Designing a nanobody against a RapZ C-terminal domain-containing protein

The target is a RapZ C-terminal domain-containing protein from a Chloroflexota bacterium: MLLVVADIDRTAPRCAVSSFGYKHGPNSDADWVVDVRFLDNPFWVPELRPLTGLEEPVREFVMRQAAAGDFIQRLASLLGWTLQRGRDRGHNGLRVAVGCTGGRHRSVVMAEALAQQLRQQGIEVDLRHRDVERPDPR

The starting nanobody, numbered sequentially rather than by an antibody scheme: QVQLQESGGGLVQAGGSLRLSCAASGYTFDIEGVGWYRQAPGKEREFVAAIFSSGSPYYADSVKGRFTISRDNAKNTVYLQMNSLKPEDTAVYYCAAGTRDGDEWAYWGQGTQVTVSS

The two are predicted to dock like this:
């Protein structure tokens, strides 16, 4: 069947998404670094301070802010567009790092939300939270 | 440098109301949030309420529905309206300000006494 016109390999685009805390050093391995410290900081709320962005109360606190969803929508759209341009030139992936101060709350929630949005676009996402288990640096 | 000055404390009967003010002066550009803490004698300082630069308020469970935090950006002042006061609200009330890059409340006021009599 000539419909196998050349061995065109159309693998799904890939994105490595990570979260990190600026206090714990830069993320020098990322192609894109995104700062989400414009969001209200759960660290200032005592009952949220000991939790992480993997837990529902912190996720709710971050995502109730309209800017959180708006930012993720815009960022995921831009990354999807960028990945398509790279595929047109044989580049099949990007490394994106999402940073906040401690890397335990906002960047974790936002990296999770970004990964979900990118997967809905058919992008394969490897997600890592670099600093989520680190102690609060005081 | 930021200086915070509380005012509005005093003696009030149980069930009464007070409004505390926290006036900020100095370089306030990077203040991300302002919070109220209180400390009764022999007890740990406890969180009461906070308001972020976004205008979003947050409250400790013990004061929800009774206290309201608000902000007047023109005056660089944050208010704590305290209604339905109880004797257990008796404490020194401190305001605190946090910065975008900090992981602690960087600035503290000297405190204002609130005493609620039965």

Every structure and change in binding described here is computed, not measured.

Is F52P/T99D/R100K better, worse or the same for binding compared with the starting design, our first reference? Prediction: Worse. In the reference, the binder's Phe52 in CDR2 rests against the target's Asp40, Trp44 and Phe61, while Thr99 and Arg100 in CDR3 only graze the target. The variant cannot be placed reliably. Losing the aromatic ring is a plausible cause, though this step changes three residues.

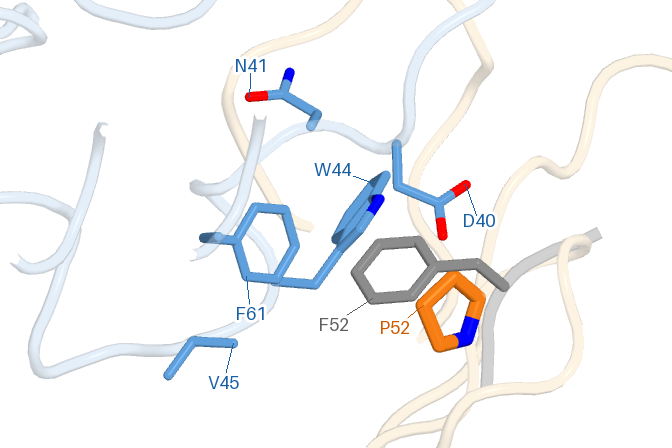
F52P beside target Asp40, Trp44 and Phe61, with the old side chain gray, the new one orange and target residues blue. Here and below, any dashes link polar atoms that lie close in one sampled model; the text goes by what most predictions agree on, which may be fewer bonds.

What does E32F/R100D/E104F do to binding? Prediction: Decline. The binder's Glu32 in CDR1 loses its salt bridge to target Arg106, and the replacement phenylalanine makes only glancing contacts. In CDR3, Asp100 finds no lasting partner and Asp101 loses its bridge to target Arg37. The new Phe104 reaches the target's Trp44, apparently without making up the difference.

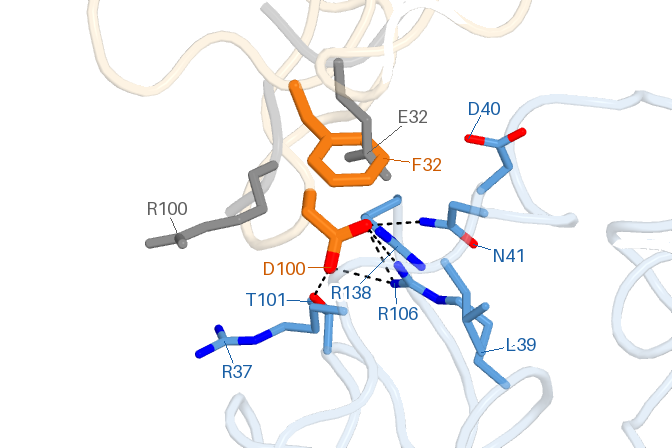
E32F and R100D with target Arg37, Asn41 and Arg106.

Is D103K worth pursuing? Prediction: No, it binds worse. The binder's Asp103 lies against target Phe43 and forms a salt bridge with Lys23. Lysine keeps neither contact, and the bridge from binder Asp101 to target Arg37 also disappears. A long, positive side chain probably suits this neighborhood of lysine and arginines poorly.

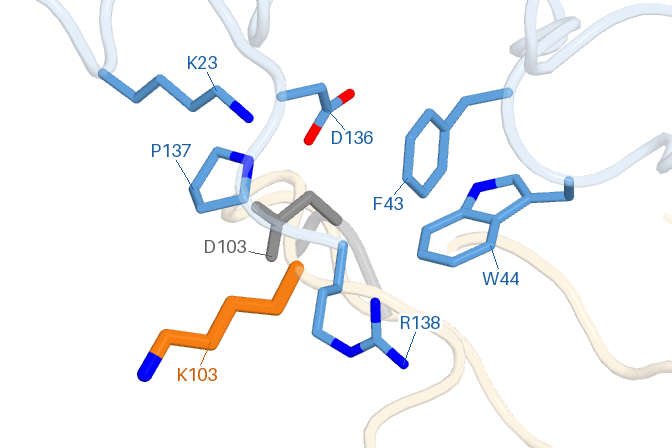
D103K among target Lys23, Phe43, Trp44 and Arg138.

Is a colleague right to think that G102A binds more poorly than the reference? Prediction: No, it binds more strongly. Like glycine, the alanine only brushes target Asn41, Trp44 and Thr101, but the neighboring binder Asp103 gains a backbone hydrogen bond to Trp44. Alanine allows fewer backbone conformations and may steady CDR3. G102A enters the reference.

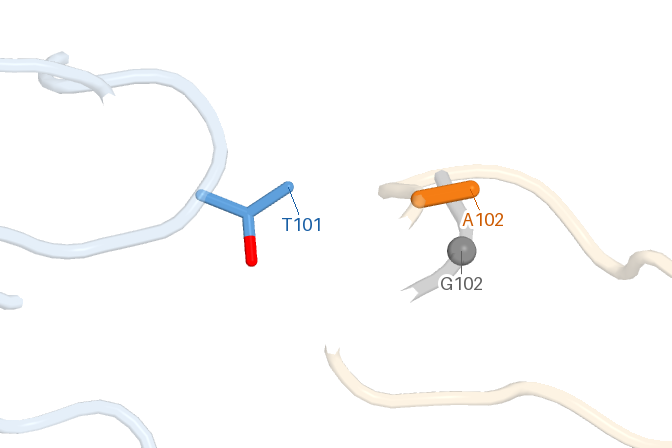
G102A near target Thr101.

Is binding preserved in E32Q/F52V/Y58H? Prediction: No, it is greatly reduced. In the current reference, binder Glu32 touches target Trp44, Phe52 covers Asp40, Trp44 and Phe61, and Tyr58 in CDR2 lies against Val45 and hydrogen-bonds to Glu47. The variant has no dependable placement to inspect, but shrinking two aromatic residues likely leaves this largely hydrophobic patch poorly covered.

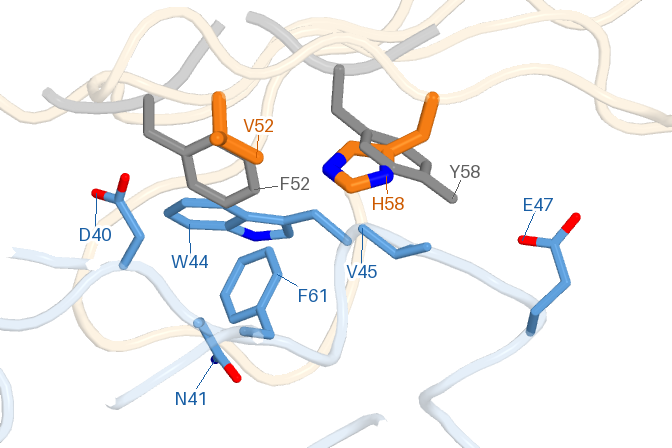
F52V and Y58H with target Trp44, Val45, Glu47 and Phe61.

How does R100E/D103K/A106S compare with the reference: better, worse or the same? Prediction: Worse. The binder shifts on the target. Its Arg100 pairs with target Asp35 but sits near the like-charged Arg37, whereas Glu100 bridges to Arg106 and hydrogen-bonds to Thr101. That looks favorable, but Lys103 gives up the links to target Lys23 and Trp44 and lies against the positive Arg138. Binder Ser106 makes no lasting contact. Having lowered predicted binding alone, D103K is the likeliest culprit.

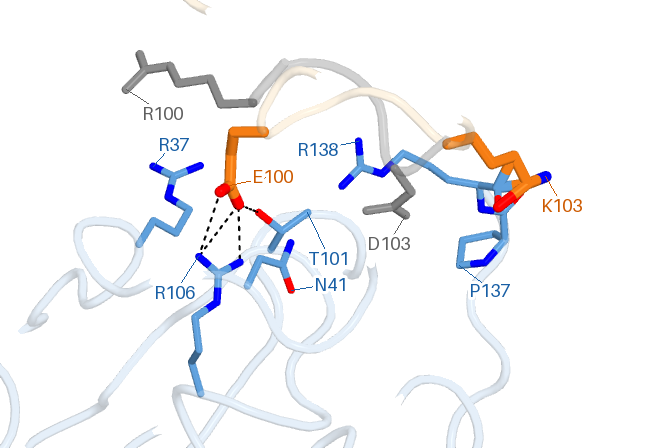
D103K and R100E near target Arg37, Arg106 and Arg138, with the old binder laid onto the new pose.

What verdict describes the effect of G33V/R100E/D103S on binding? Prediction: Improvement. Binder Glu100 again engages target Arg37, Thr101 and Arg106. This time position 103 holds a small, neutral serine, which touches target Arg138 and makes a backbone hydrogen bond to Arg49. In CDR1, Val33 presses against the target's Trp44, which glycine hardly reaches, and Glu32 gains a hydrogen bond to it. Better packing and charge matching may both contribute, and all three mutations carry forward.

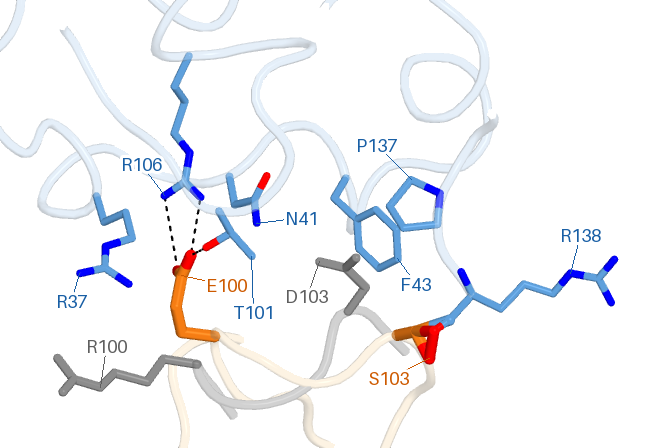
D103S and R100E near target Arg37, Arg106 and Arg138, with the old binder laid onto the new pose.

Does V33Q/Y58A/S103V deserve pursuing? Prediction: No, it binds far worse. Binder Gln33 still meets target Trp44, although Glu32 loses its hydrogen bond there. Replacing Tyr58 with alanine keeps only the contact with target Val45, giving up Phe61 and the hydrogen bond to Glu47. Binder Val103 loses serine's bond to target Arg49. The missing tyrosine is a strong suspect among several losses.

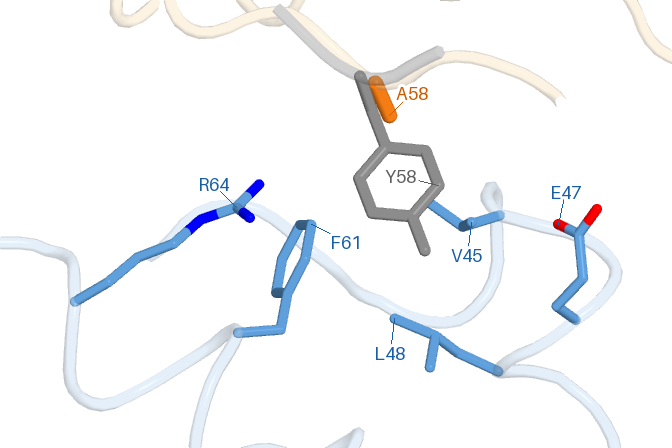
Y58A facing target Val45, Glu47 and Phe61.

Is it true that F52I/S56Q/E100Q weakens binding? Prediction: Yes, and by a wide margin. Binder Ile52 keeps target Asp40 but loses Trp44 and Phe61, suggesting that a branched aliphatic group cannot replace the flat ring. Gln56 in CDR2 only skims target Arg64. Neutral Gln100 loses the salt bridge to target Arg106, and although binder Glu32 takes it over, that does not rescue the variant.

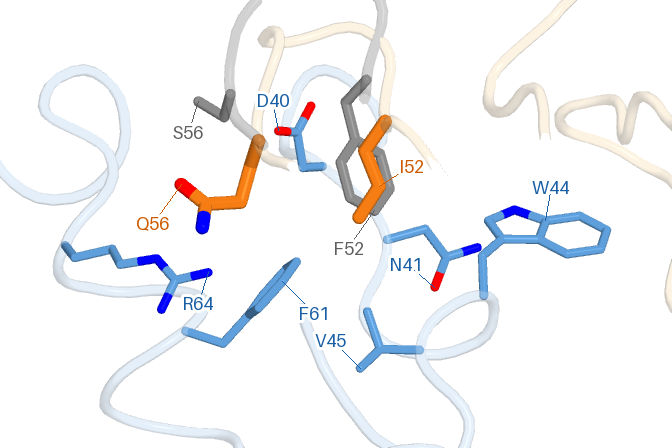
F52I and S56Q with target Asp40, Trp44, Phe61 and Arg64.

Does T99F preserve binding? Prediction: Preserved and improved. At this CDR3 position, threonine and phenylalanine both make only faint contact with target Trp44, so the contacts do not explain the gain. T99F joins the reference.

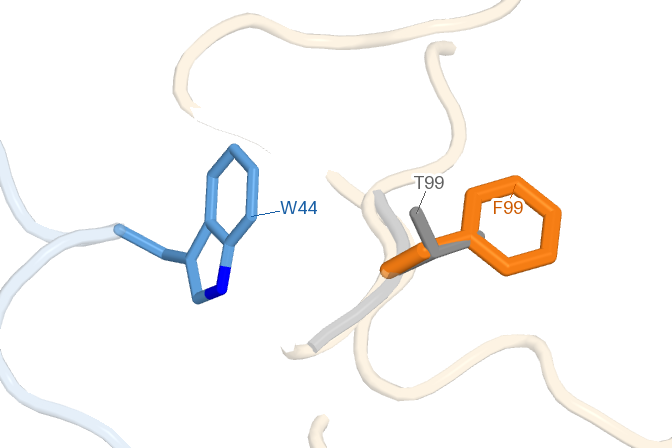
T99F beside target Trp44.

Is E32D/S56G/D101G better than the reference, worse or the same? Prediction: Better. Binder Glu32 now sits near the target's Asp40, another negative charge, and the shorter aspartate withdraws from it. Gly56 makes little contact itself, but its flexibility may help CDR2 settle: binder Pro57 gains a backbone hydrogen bond to target Arg64, and Tyr58 reaches Leu48. Gly101 gives up the salt bridge to target Arg37, which therefore seems dispensable. The three mutations are kept together.

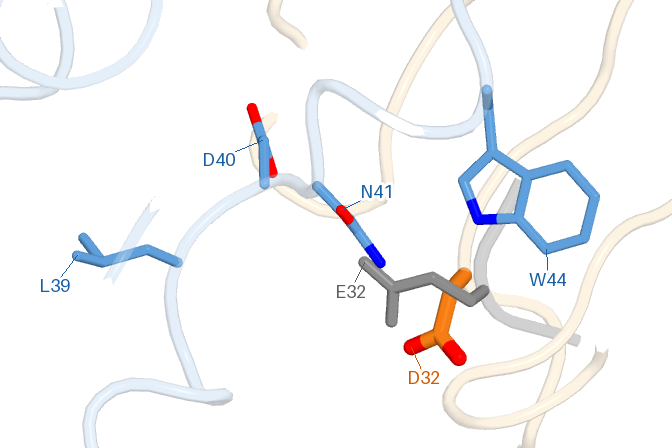
E32D near target Leu39, Asp40, Asn41 and Trp44.

What effect does D30S have on binding? Prediction: None. Neither aspartate nor serine at this CDR1 position keeps in touch with the target, which fits a roughly unchanged result. The reference retains Asp30.

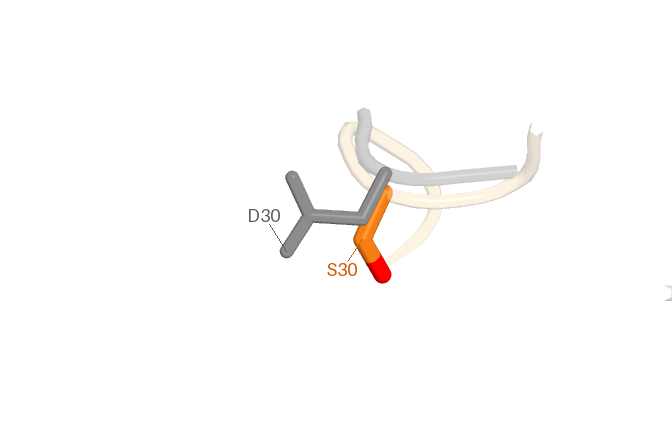
D30S, with no target residue close enough to draw.

Is S54P worth taking further? Prediction: No, it binds worse. Binder Ser54 in CDR2 hydrogen-bonds to target Asp40, and proline has no donor to offer. The loop finds other contacts, Gly56 with target Asp40 and Phe52 with Asn41, but Phe52 loses target Val45 and Tyr58 loses Leu48. Serine may both anchor the loop and help position its aromatic rings.

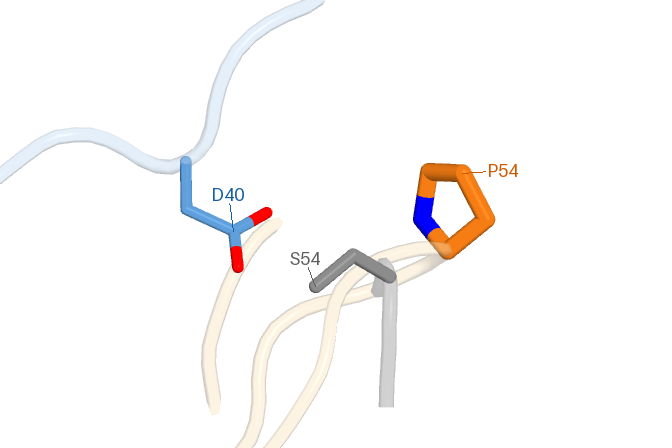
S54P beside target Asp40.

Would a colleague be right to expect poorer binding from S54N/G98A/F99V? Prediction: Yes, your colleague would be right. Binder Asn54 hydrogen-bonds to target Phe38, Asp40 and Gln65, its neighbors add backbone bonds, and Ala98 in CDR3 meets target Trp44. Val99, like phenylalanine, only grazes Trp44. These richer contacts do not explain the decline. Giving up Phe99, which helped on its own, may contribute.

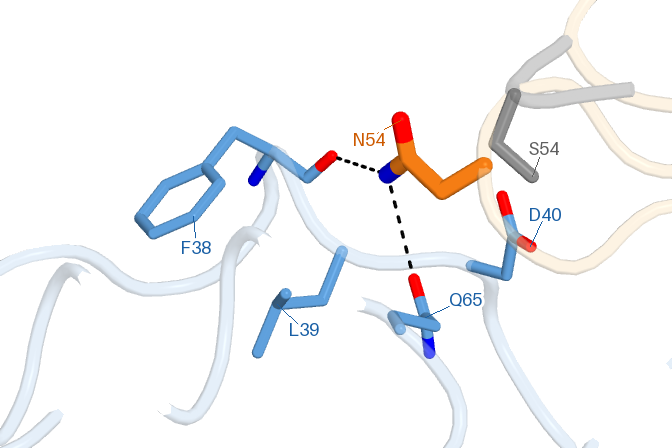
S54N among target Phe38, Asp40 and Gln65.

Is binding maintained in F52H/Y58W/A102L? Prediction: No, it falls sharply. Binder His52 hydrogen-bonds to the backbone of target Asn41 but loses Trp44 and Val45. Trp58 keeps most of tyrosine's contacts, including the bond to target Glu47. Binder Ala102 by now nestles against target Trp44, whereas the bulkier leucine scarcely meets it. Loosening the hold on Trp44 at two places is a plausible explanation.

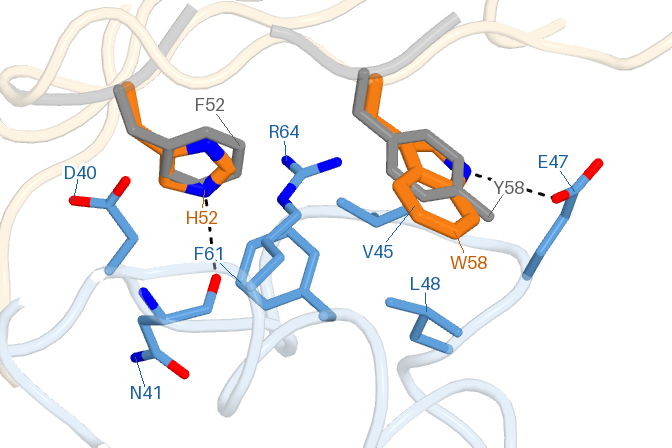
Y58W and F52H with target Asn41, Val45, Glu47 and Phe61.

Does S54D/G56F/G101E bind better, worse or the same? Prediction: Worse. Binder Asp54 replaces a hydrogen bond to target Asp40 with a likely repulsion. Phe56 lies against target Arg64, but binder Pro57 loses its bond to that arginine and Phe52 trades target Val45 for Asn41. Binder Glu101 restores a salt bridge to target Arg37, which apparently cannot offset the disturbance in CDR2.

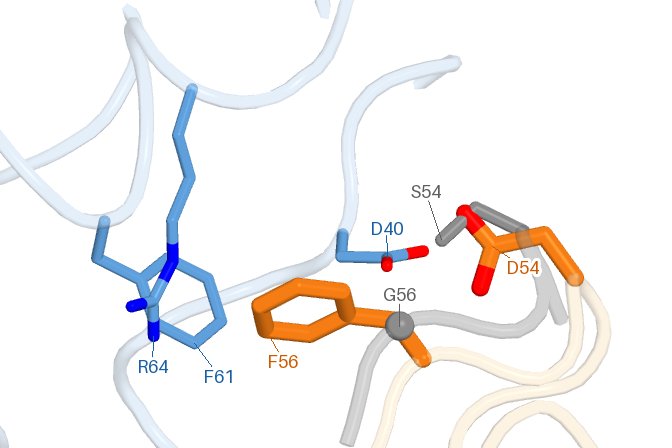
G56F and S54D near target Asp40, Phe61 and Arg64.

The best design carries E32D/G33V/S56G/T99F/R100E/D101G/G102A/D103S. It is predicted to bind far better than the start, and its interface is modelled with confidence.

Its sequence is: QVQLQESGGGLVQAGGSLRLSCAASGYTFDIDVVGWYRQAPGKEREFVAAIFSSGGPYYADSVKGRFTISRDNAKNTVYLQMNSLKPEDTAVYYCAAGFEGASEWAYWGQGTQVTVSS

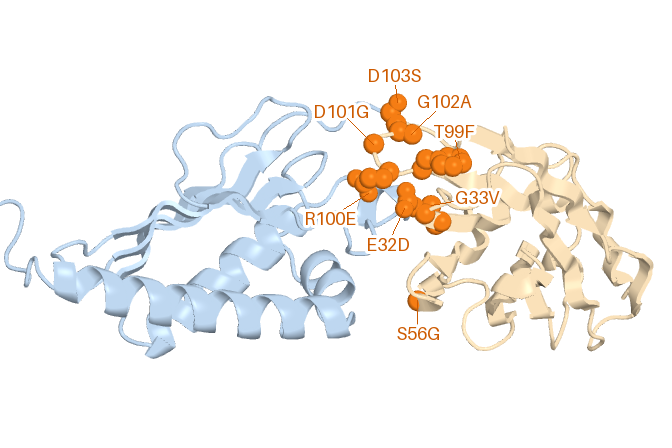
The final complex, with the target pale blue, the binder pale orange and side chains that differ from the start as orange spheres.

The predictions favor a binder that surrounds the target's Trp44 and covers the neighboring Val45, Leu48 and Phe61. Binder Val33, Phe52, Ala102 and Trp105 meet Trp44, while Tyr58 spans the neighboring patch and hydrogen-bonds to Glu47. The binder's framework Phe47 rests on target Pro46. Phenylalanine at 52 and tyrosine at 58 look worth keeping, since every variant replacing either is predicted to bind worse, though always alongside other mutations. Alanine at 102 and phenylalanine at 99 each help in isolation, the latter for reasons the contacts leave open.

Around that core, the predictions favor serine at binder position 54 to bond with target Asp40, glycine at 56 beside the backbone bond from Pro57 to target Arg64, and glutamate at 100 facing target Arg37 and Arg106. Small residues at 101 and 103 belong to the favored combination. The things to avoid are lysine at 103, proline at 54, probably negative charge close to target Asp40, and extra hydrogen bonds or salt bridges that come at the expense of the aromatic packing.